A binder for Calmodulin-2 from Mizuhopecten yessoensis faces a surface of mixed chemistry: nonpolar side chains that need to be shielded from water lie beside acidic ones that are costly to bury. All structures and binding outcomes here were computed, and none was checked by experiment.

Target sequence: MDTLTAEQYREFKEAFDLFDKDGDGSINSKELASMMLSMGQVPTDAEVRHFIEQVDCSGNGCIDLPEFITLMMKDGIDAYSKKQLLEAFRVFDKDMKGFLTVNQVREALTTLGEALTFDEVEELIHSADKNDDGNINYKKFVEMMNS

Starting binder: SSLEIALPLAFAVLIAIKAYALQGNKEVAFFPMYRILRKIRRFFDDDEIEELIRELREIRRREDDDDDDWFSRLWRIAKRLFRRIRRRWRRSRR

Predicted starting complex, target first:
């Protein structure tokens, strides 16, 4: 049994609170399924029930924070964030080049109805284009996010 | 240092939120915010982090939001986080 650090506990609590829509200290099967999907899993209803049953001491079909932490200590949860972030960048990289140009990024950041300011876009682009070559290798950001 | 990566992470979060909004996928759109907050929390007061988590929870809890409403609220939080990161990053360069 791995020892849980205070930093890990805080991170798991933050995740739990984000998915605990009701704020009642428990996650139901729908919320757990949503969390597992966000983590790169595609669970069936039976699989979700199975996970709940493994940790649900009260038998009420919900899990509390300690039970959630027990579940999260299992392997494979980080696979979602890498896959989902790559898919997000690929929405804008339609030619599947593995990078976005500065112009593609500028267009992506300014084309939805709620625009960033020009200065905000340029600062974000500058921070992302570390080689200053106009090509933004988004695979690096996915790795930083999951590291 | 971890703060040096915070601006590129904010960039990645903003792009991801836009992509998920274009796909109408509310449930996964909050995930990038969760990830960046876990990565950078040591550069912020716990009160600031808890405030952001409460705001994210409130947006996610709202029922029957149209795509513009939940996205606009989430986007505002993401922009505010970017500005706070930028301010701290500029101070650390001195």

The starting binder laid its first helix along the target's C-terminal lobe, with its second and fourth helices on either side. Each mutant was made from, and compared with, the best design so far, and changes were kept only if they improved on it.

The first mutant, I15→A/R60→K/W75→K, greatly reduced predicted binding, and no reliable complex emerged. Binder I15 had packed on target F89, F92 and L109, R60 had hydrogen-bonded to target S34, and W75 to the backbone of target E114. Removing nonpolar bulk was a plausible cause, but no change was isolated.

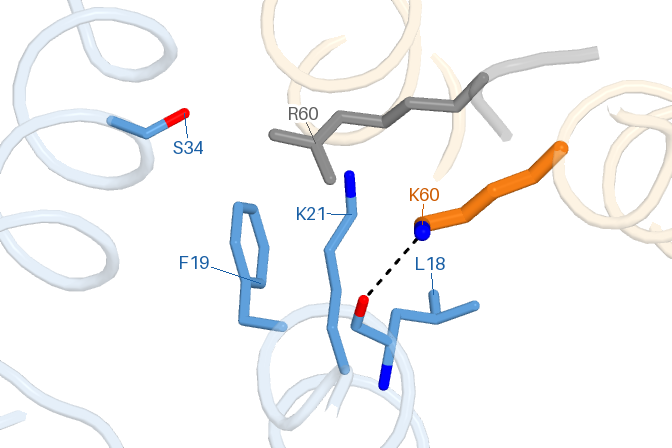
R60→K near target F19, K21 and S34, with the old side chain gray, the new one orange and target residues blue. Only one of the repeated predictions is pictured each time, with dashes for its possible hydrogen bonds; the text follows the consensus of the predictions, so the two can differ.

With E4→Q/Y20→M/F71→L, predicted binding was reduced. Binder Y20 had packed on target A88 and hydrogen-bonded to the Q84 backbone, while F71 had rested on target L112. None of the replacements held a steady contact, so the loss of either ring may have mattered.

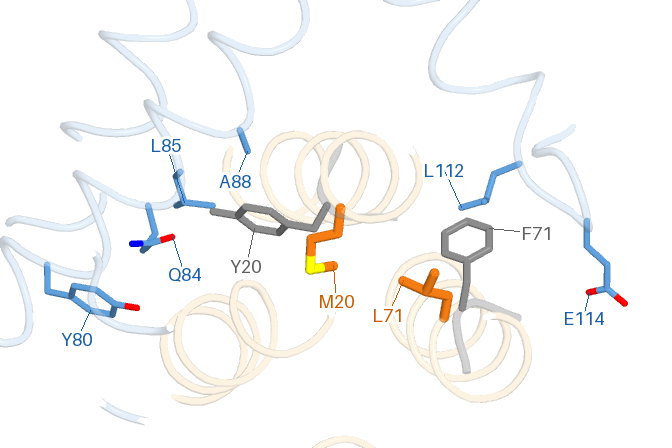
Y20→M/F71→L with target Q84, A88 and L112.

L9→Q/L22→A/I36→L was computed to be unfavorable. In the binder's first helix, polar Q9 kept target M145 but lost M144, and A22 no longer reached target F92 or L112. Position 36 made little contact either way, which suggested that thinner hydrophobic cover was responsible.

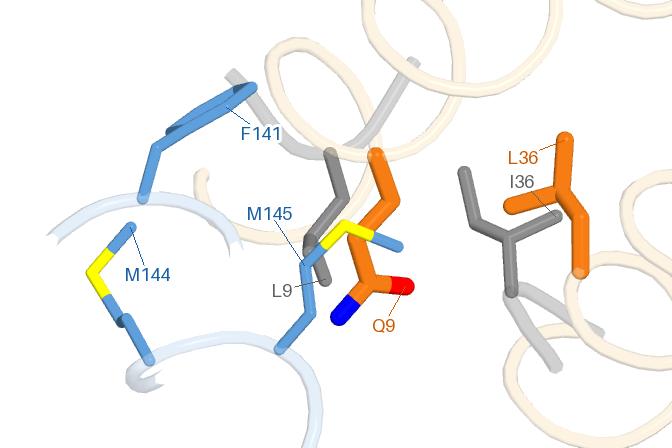
L9→Q/I36→L with target F141, M144 and M145.

The single change K18→F reduced predicted binding. Binder K18 had packed on target L112, and the ring added F92 and A108, although binder F71 lost L112. More nonpolar contact was evidently not enough; the site may have suited a flexible chain with a charged tip.

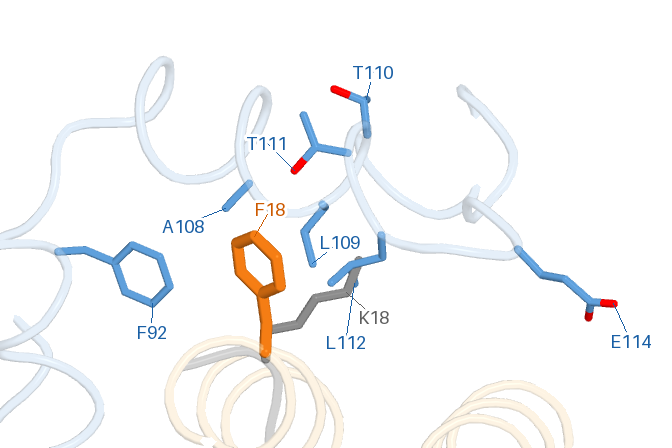
K18→F with target F92, A108 and L112.

E4→L/L7→Y/R83→Q left predicted binding about unchanged. Binder L4 only grazed the target, Y7 added target L124 to its contact with S127, and Q83 replaced a salt bridge to target E120 with a hydrogen bond. These changes were either individually mild or offset one another.

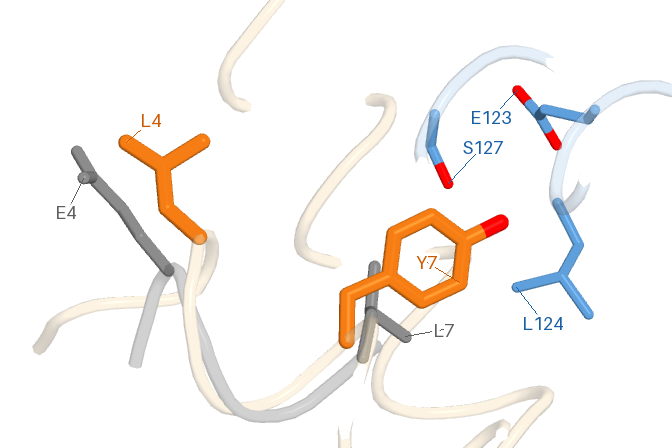
L7→Y/E4→L with target E123, L124 and S127.

E27→H improved predicted binding and was carried forward. In the binder's second helix, a hydrogen bond to target S34 gave way to packing on L37, while binder F31 and P32 gained target M39 and S81, respectively. A largely neutral ring may have suited this spot better than a carboxylate.

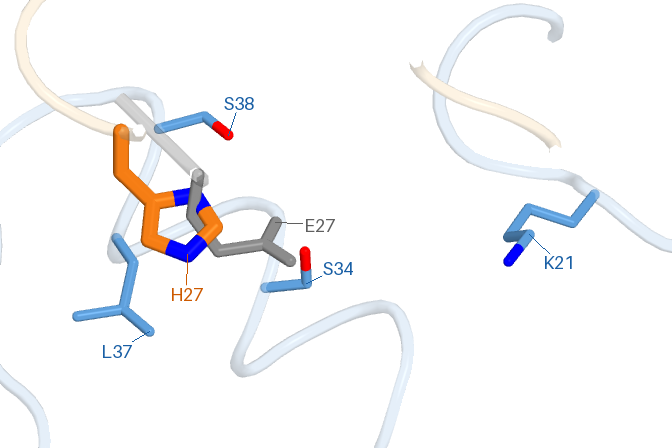
E27→H with target S34, L37 and S38.

For F11→L/R38→Q/R57→K, predicted binding was essentially unchanged. Binder L11 lost target F89 and I136 but gained L109. Q38 held target E11 and E14 through hydrogen bonds instead of salt bridges, and binder R42 formed a salt bridge to E11, perhaps compensating. K57 remained peripheral.

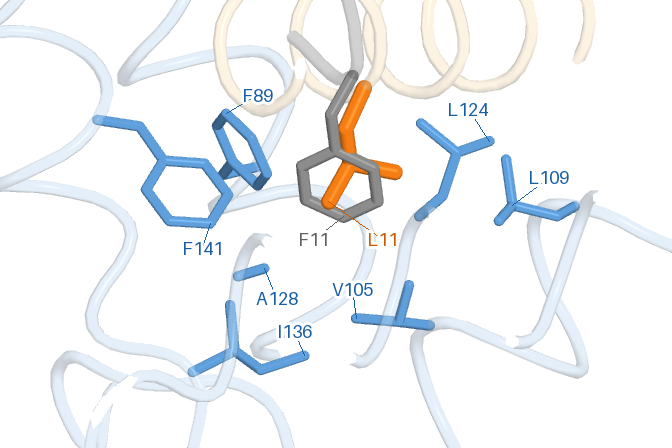
F11→L with target F89, V105, L109, L124 and F141.

L7→M/A12→H/R83→D was computed to be unfavorable. Binder M7 added contact with target E123, and H12 with F141, but D83 put a negative charge beside target E120, the arginine's former partner. Repulsion was a likely contributor, as was a polar ring among phenylalanines.

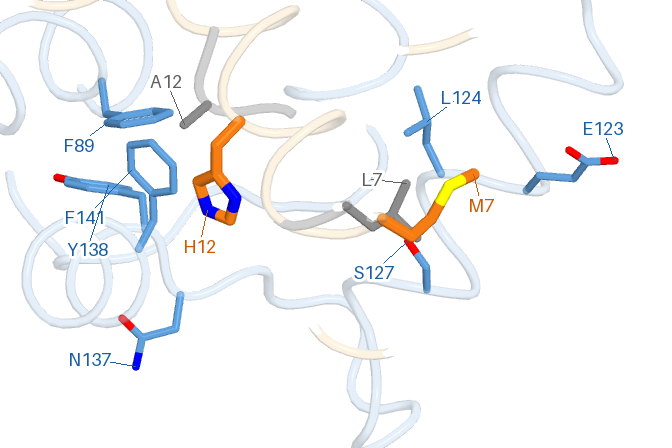
A12→H/L7→M with target F89, E123, S127 and F141.

K18→R/F31→Y/W75→R was computed to be strongly unfavorable, yielding no dependable pose. In the best design so far, binder K18 hydrogen-bonded to the backbone of target T111 and L112, F31 packed on target F19, S38, M39 and I77, and W75 bonded to the E114 backbone. Any of these could have been disrupted.

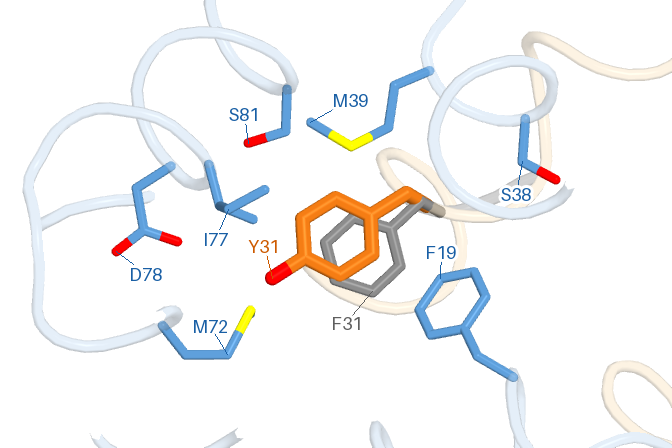
F31→Y with target F19, S38, M39 and I77.

After Y20→F/S72→R/W75→R, predicted binding was sharply reduced, and the complex could not be modelled with confidence. Binder Y20 and S72 had lacked steady contacts in the parent design. Suspicion therefore fell on W75, beside target E114, whose replacement by a cation had now repeatedly accompanied loss of the pose.

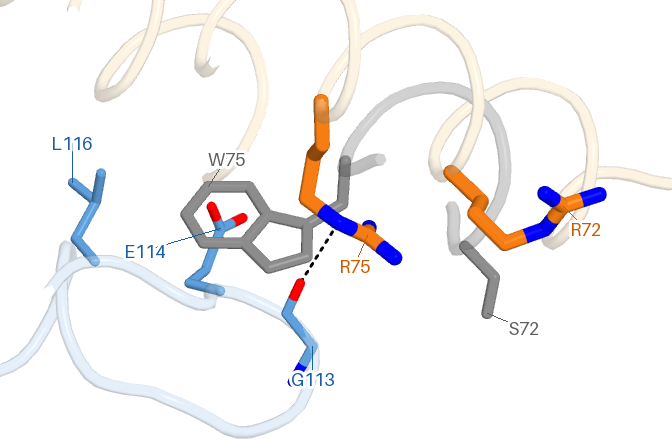
W75→R/S72→R with target G113, E114 and L116.

A19→G/Y20→F/Q23→L made no appreciable difference to predicted binding. Binder G19 largely withdrew from target A88, V91 and F92, while F20 packed on Q84, L85 and A88, and L23 on E87 and V91. The new packing may have balanced the lost methyl group and glycine's poor helix propensity.

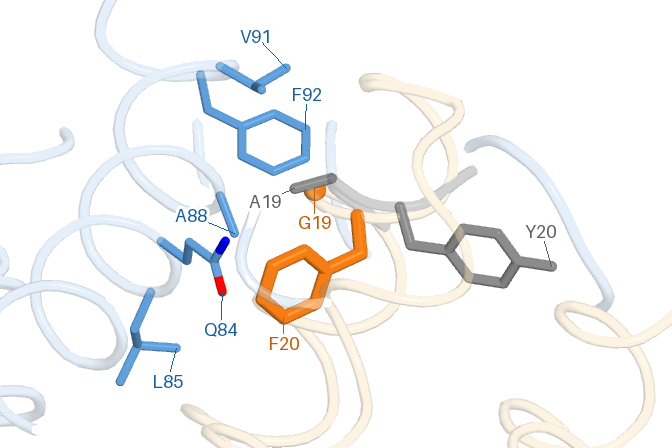
Y20→F/A19→G with target Q84, L85, A88, V91 and F92.

Predicted binding was reduced by E4→M/L9→Y/F11→L. Binder M4 found no steady partner, Y9 lost target M144 while hydrogen-bonding to the M145 backbone, and L11 gained L109 but gave up F89, V105 and I136. As with glutamine, replacing L9 coincided with weaker cover of the target's methionine pair.

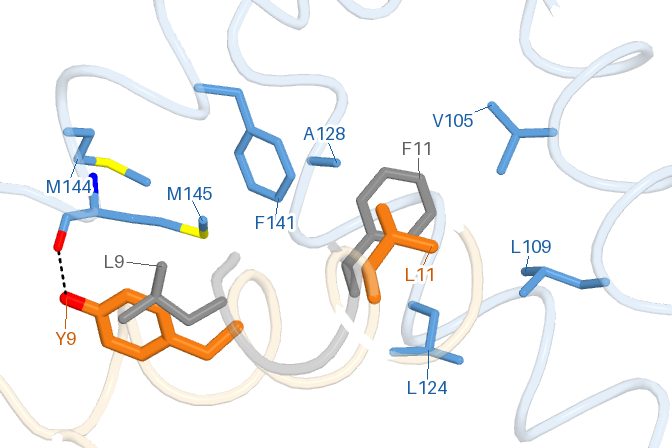
F11→L/L9→Y with target L109, L124, F141, M144 and M145.

K18→E/L22→A/R62→K brought a large reduction in predicted binding. Binder E18 packed extensively on the target but lost the hydrogen bond to the T111 backbone. A22 again lost target F92 and L112, and position 62 stayed out of contact. A carboxylate probably fitted poorly near the backbone carbonyls at the end of a target helix.

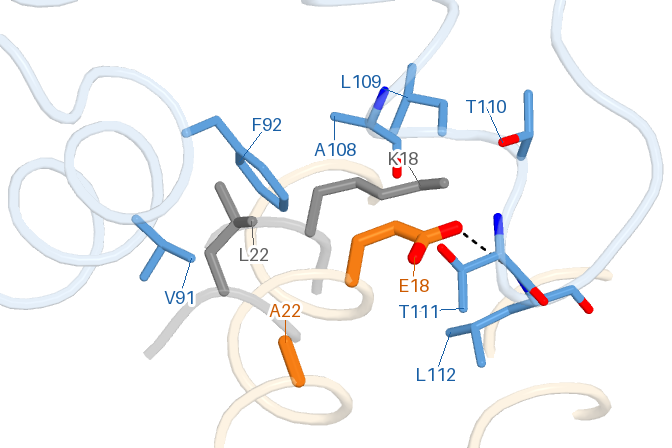
K18→E/L22→A with target F92, A108, T111 and L112.

F11→L alone left predicted binding about unchanged. The binder's leucine retained target V105, L124 and F141, and exchanged F89 and I136 for L109. This pocket apparently accepted aliphatic as well as aromatic bulk, which pointed to the accompanying changes in the unfavorable E4→M/L9→Y/F11→L mutant.

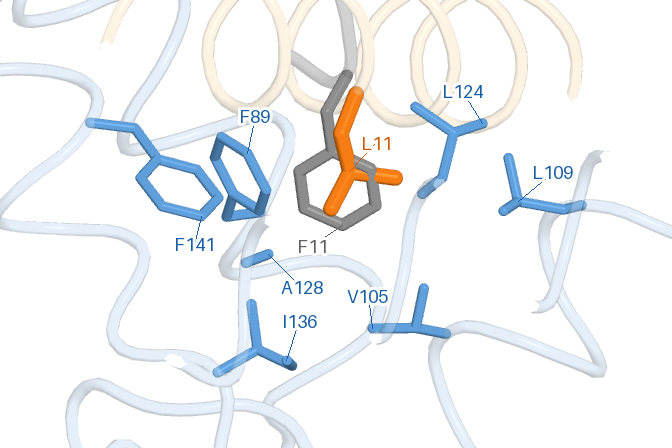
F11→L with target V105, L109, L124, I136 and F141.

K18→E/F71→Y/K79→Q was computed to be highly unfavorable. Binder E18 made neither of the lysine's backbone hydrogen bonds, Y71 lost target G113, and Q79 traded a salt bridge with target E114 for a bond to its backbone. The recurrence of E18 implicated charge reversal without isolating it.

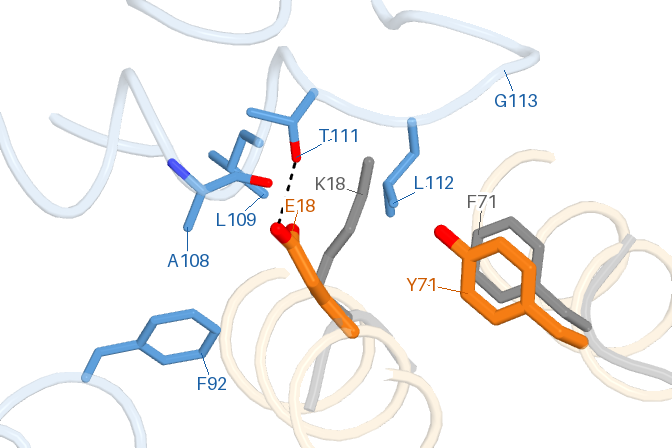
K18→E/F71→Y with target F92, T111, L112 and G113.

R57→K on its own reduced predicted binding, although it had been tolerated in combination. The binder's arginine had only brushed target E14 and L18, whereas the lysine packed on L18. Elsewhere, binder H27 lost target L37, but the local contacts offered no clear explanation.

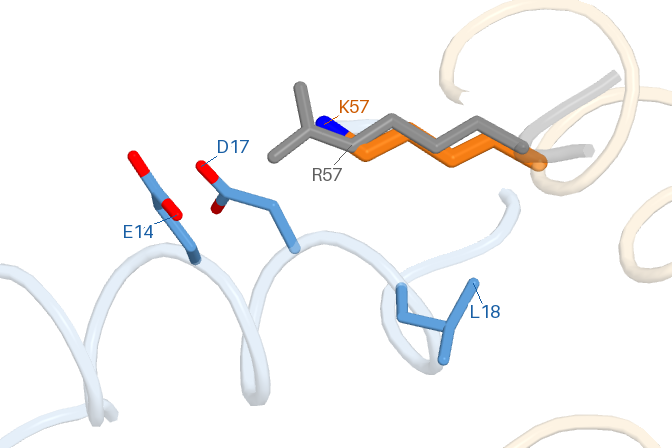
R57→K with target E14, D17 and L18.

N25→K/F31→Y/K79→I was computed to be favorable and became the best design so far. The pose shifted, and binder Y31 left the target's N-terminal lobe to pack on S81 and L85 and hydrogen-bond to N146. I79 packed on target E114 and L116 without the former salt bridge, and K25 made no steady contact. The new tyrosine site may have helped, but the credit could not be divided, and F31→Y had also appeared in a strongly unfavorable mutant.

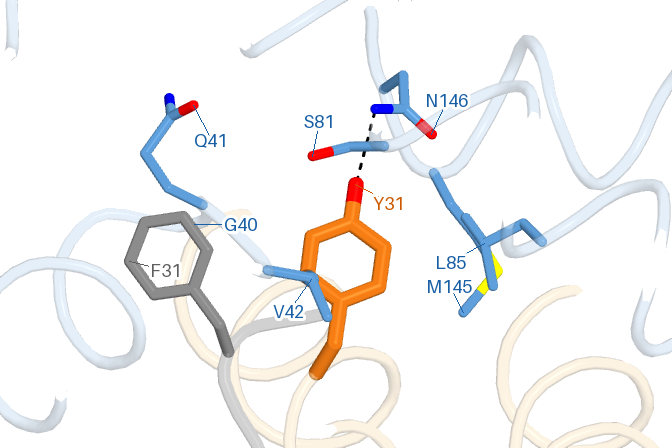
F31→Y with target S81, L85, M145 and N146.

With K18→R, predicted binding was reduced. Binder K18 had hydrogen-bonded to the backbone of target A108, T111 and L112; arginine kept only the bond to A108. Since phenylalanine and glutamate had also fared poorly, lysine's compact ammonium group seemed particularly suited to capping this helix end.

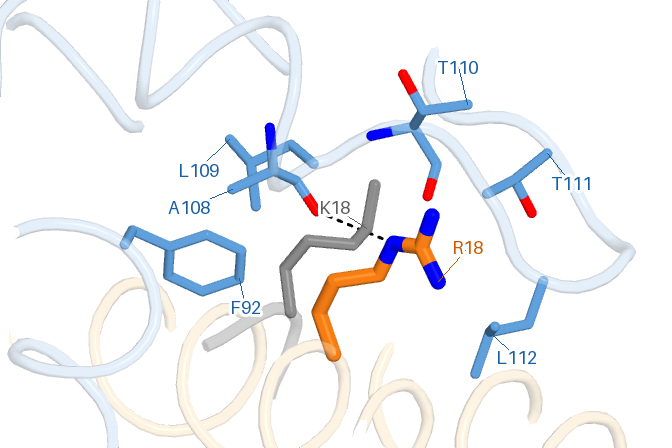
K18→R with target F92, A108, T111 and L112.

The best design overall carried N25→K/E27→H/F31→Y/K79→I. Its predicted binding was greatly improved over the start, and its interface was modelled with confidence.

Final binder: SSLEIALPLAFAVLIAIKAYALQGKKHVAFYPMYRILRKIRRFFDDDEIEELIRELREIRRREDDDDDDWFSRLWRIAIRLFRRIRRRWRRSRR

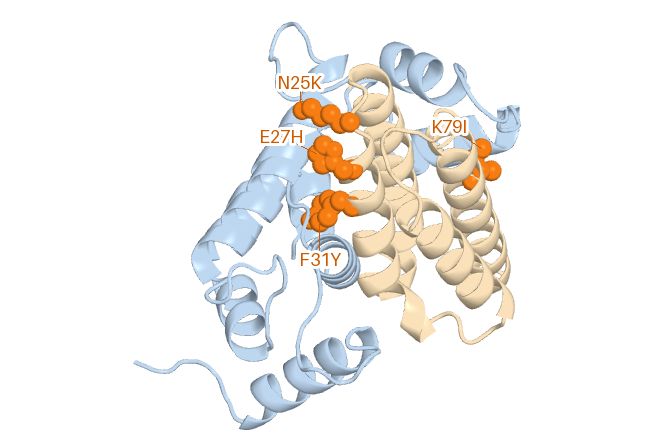
The final complex, with the target pale blue, the binder pale orange and side chains that differ from the start as orange spheres.

The predictions favored a nonpolar face on the binder's first helix: L9 against target M144 and M145, phenylalanine or leucine at 11 against V105, L124 and F141, and I15 and L22 against F92. Binder position 18 called for lysine, with its chain on target F92 and L112 and its tip on the backbone. On the flanks, they favored histidine over glutamate at binder 27, Y31 together with K25 and I79, aromatic residues at 20, 71 and 75, and arginines facing target E120 and E123, although glutamine was tolerated at 83.

The clearest changes to avoid were replacements of binder K18 and, for less evident reasons, R57→K. Evidence from combined changes also argued against cations at binder 75, an acid at 83, polar groups at 9 and alanine at 15 or 22. Added contact alone did not reliably improve predicted binding; the models appeared to favor side chains matched to the local chemistry.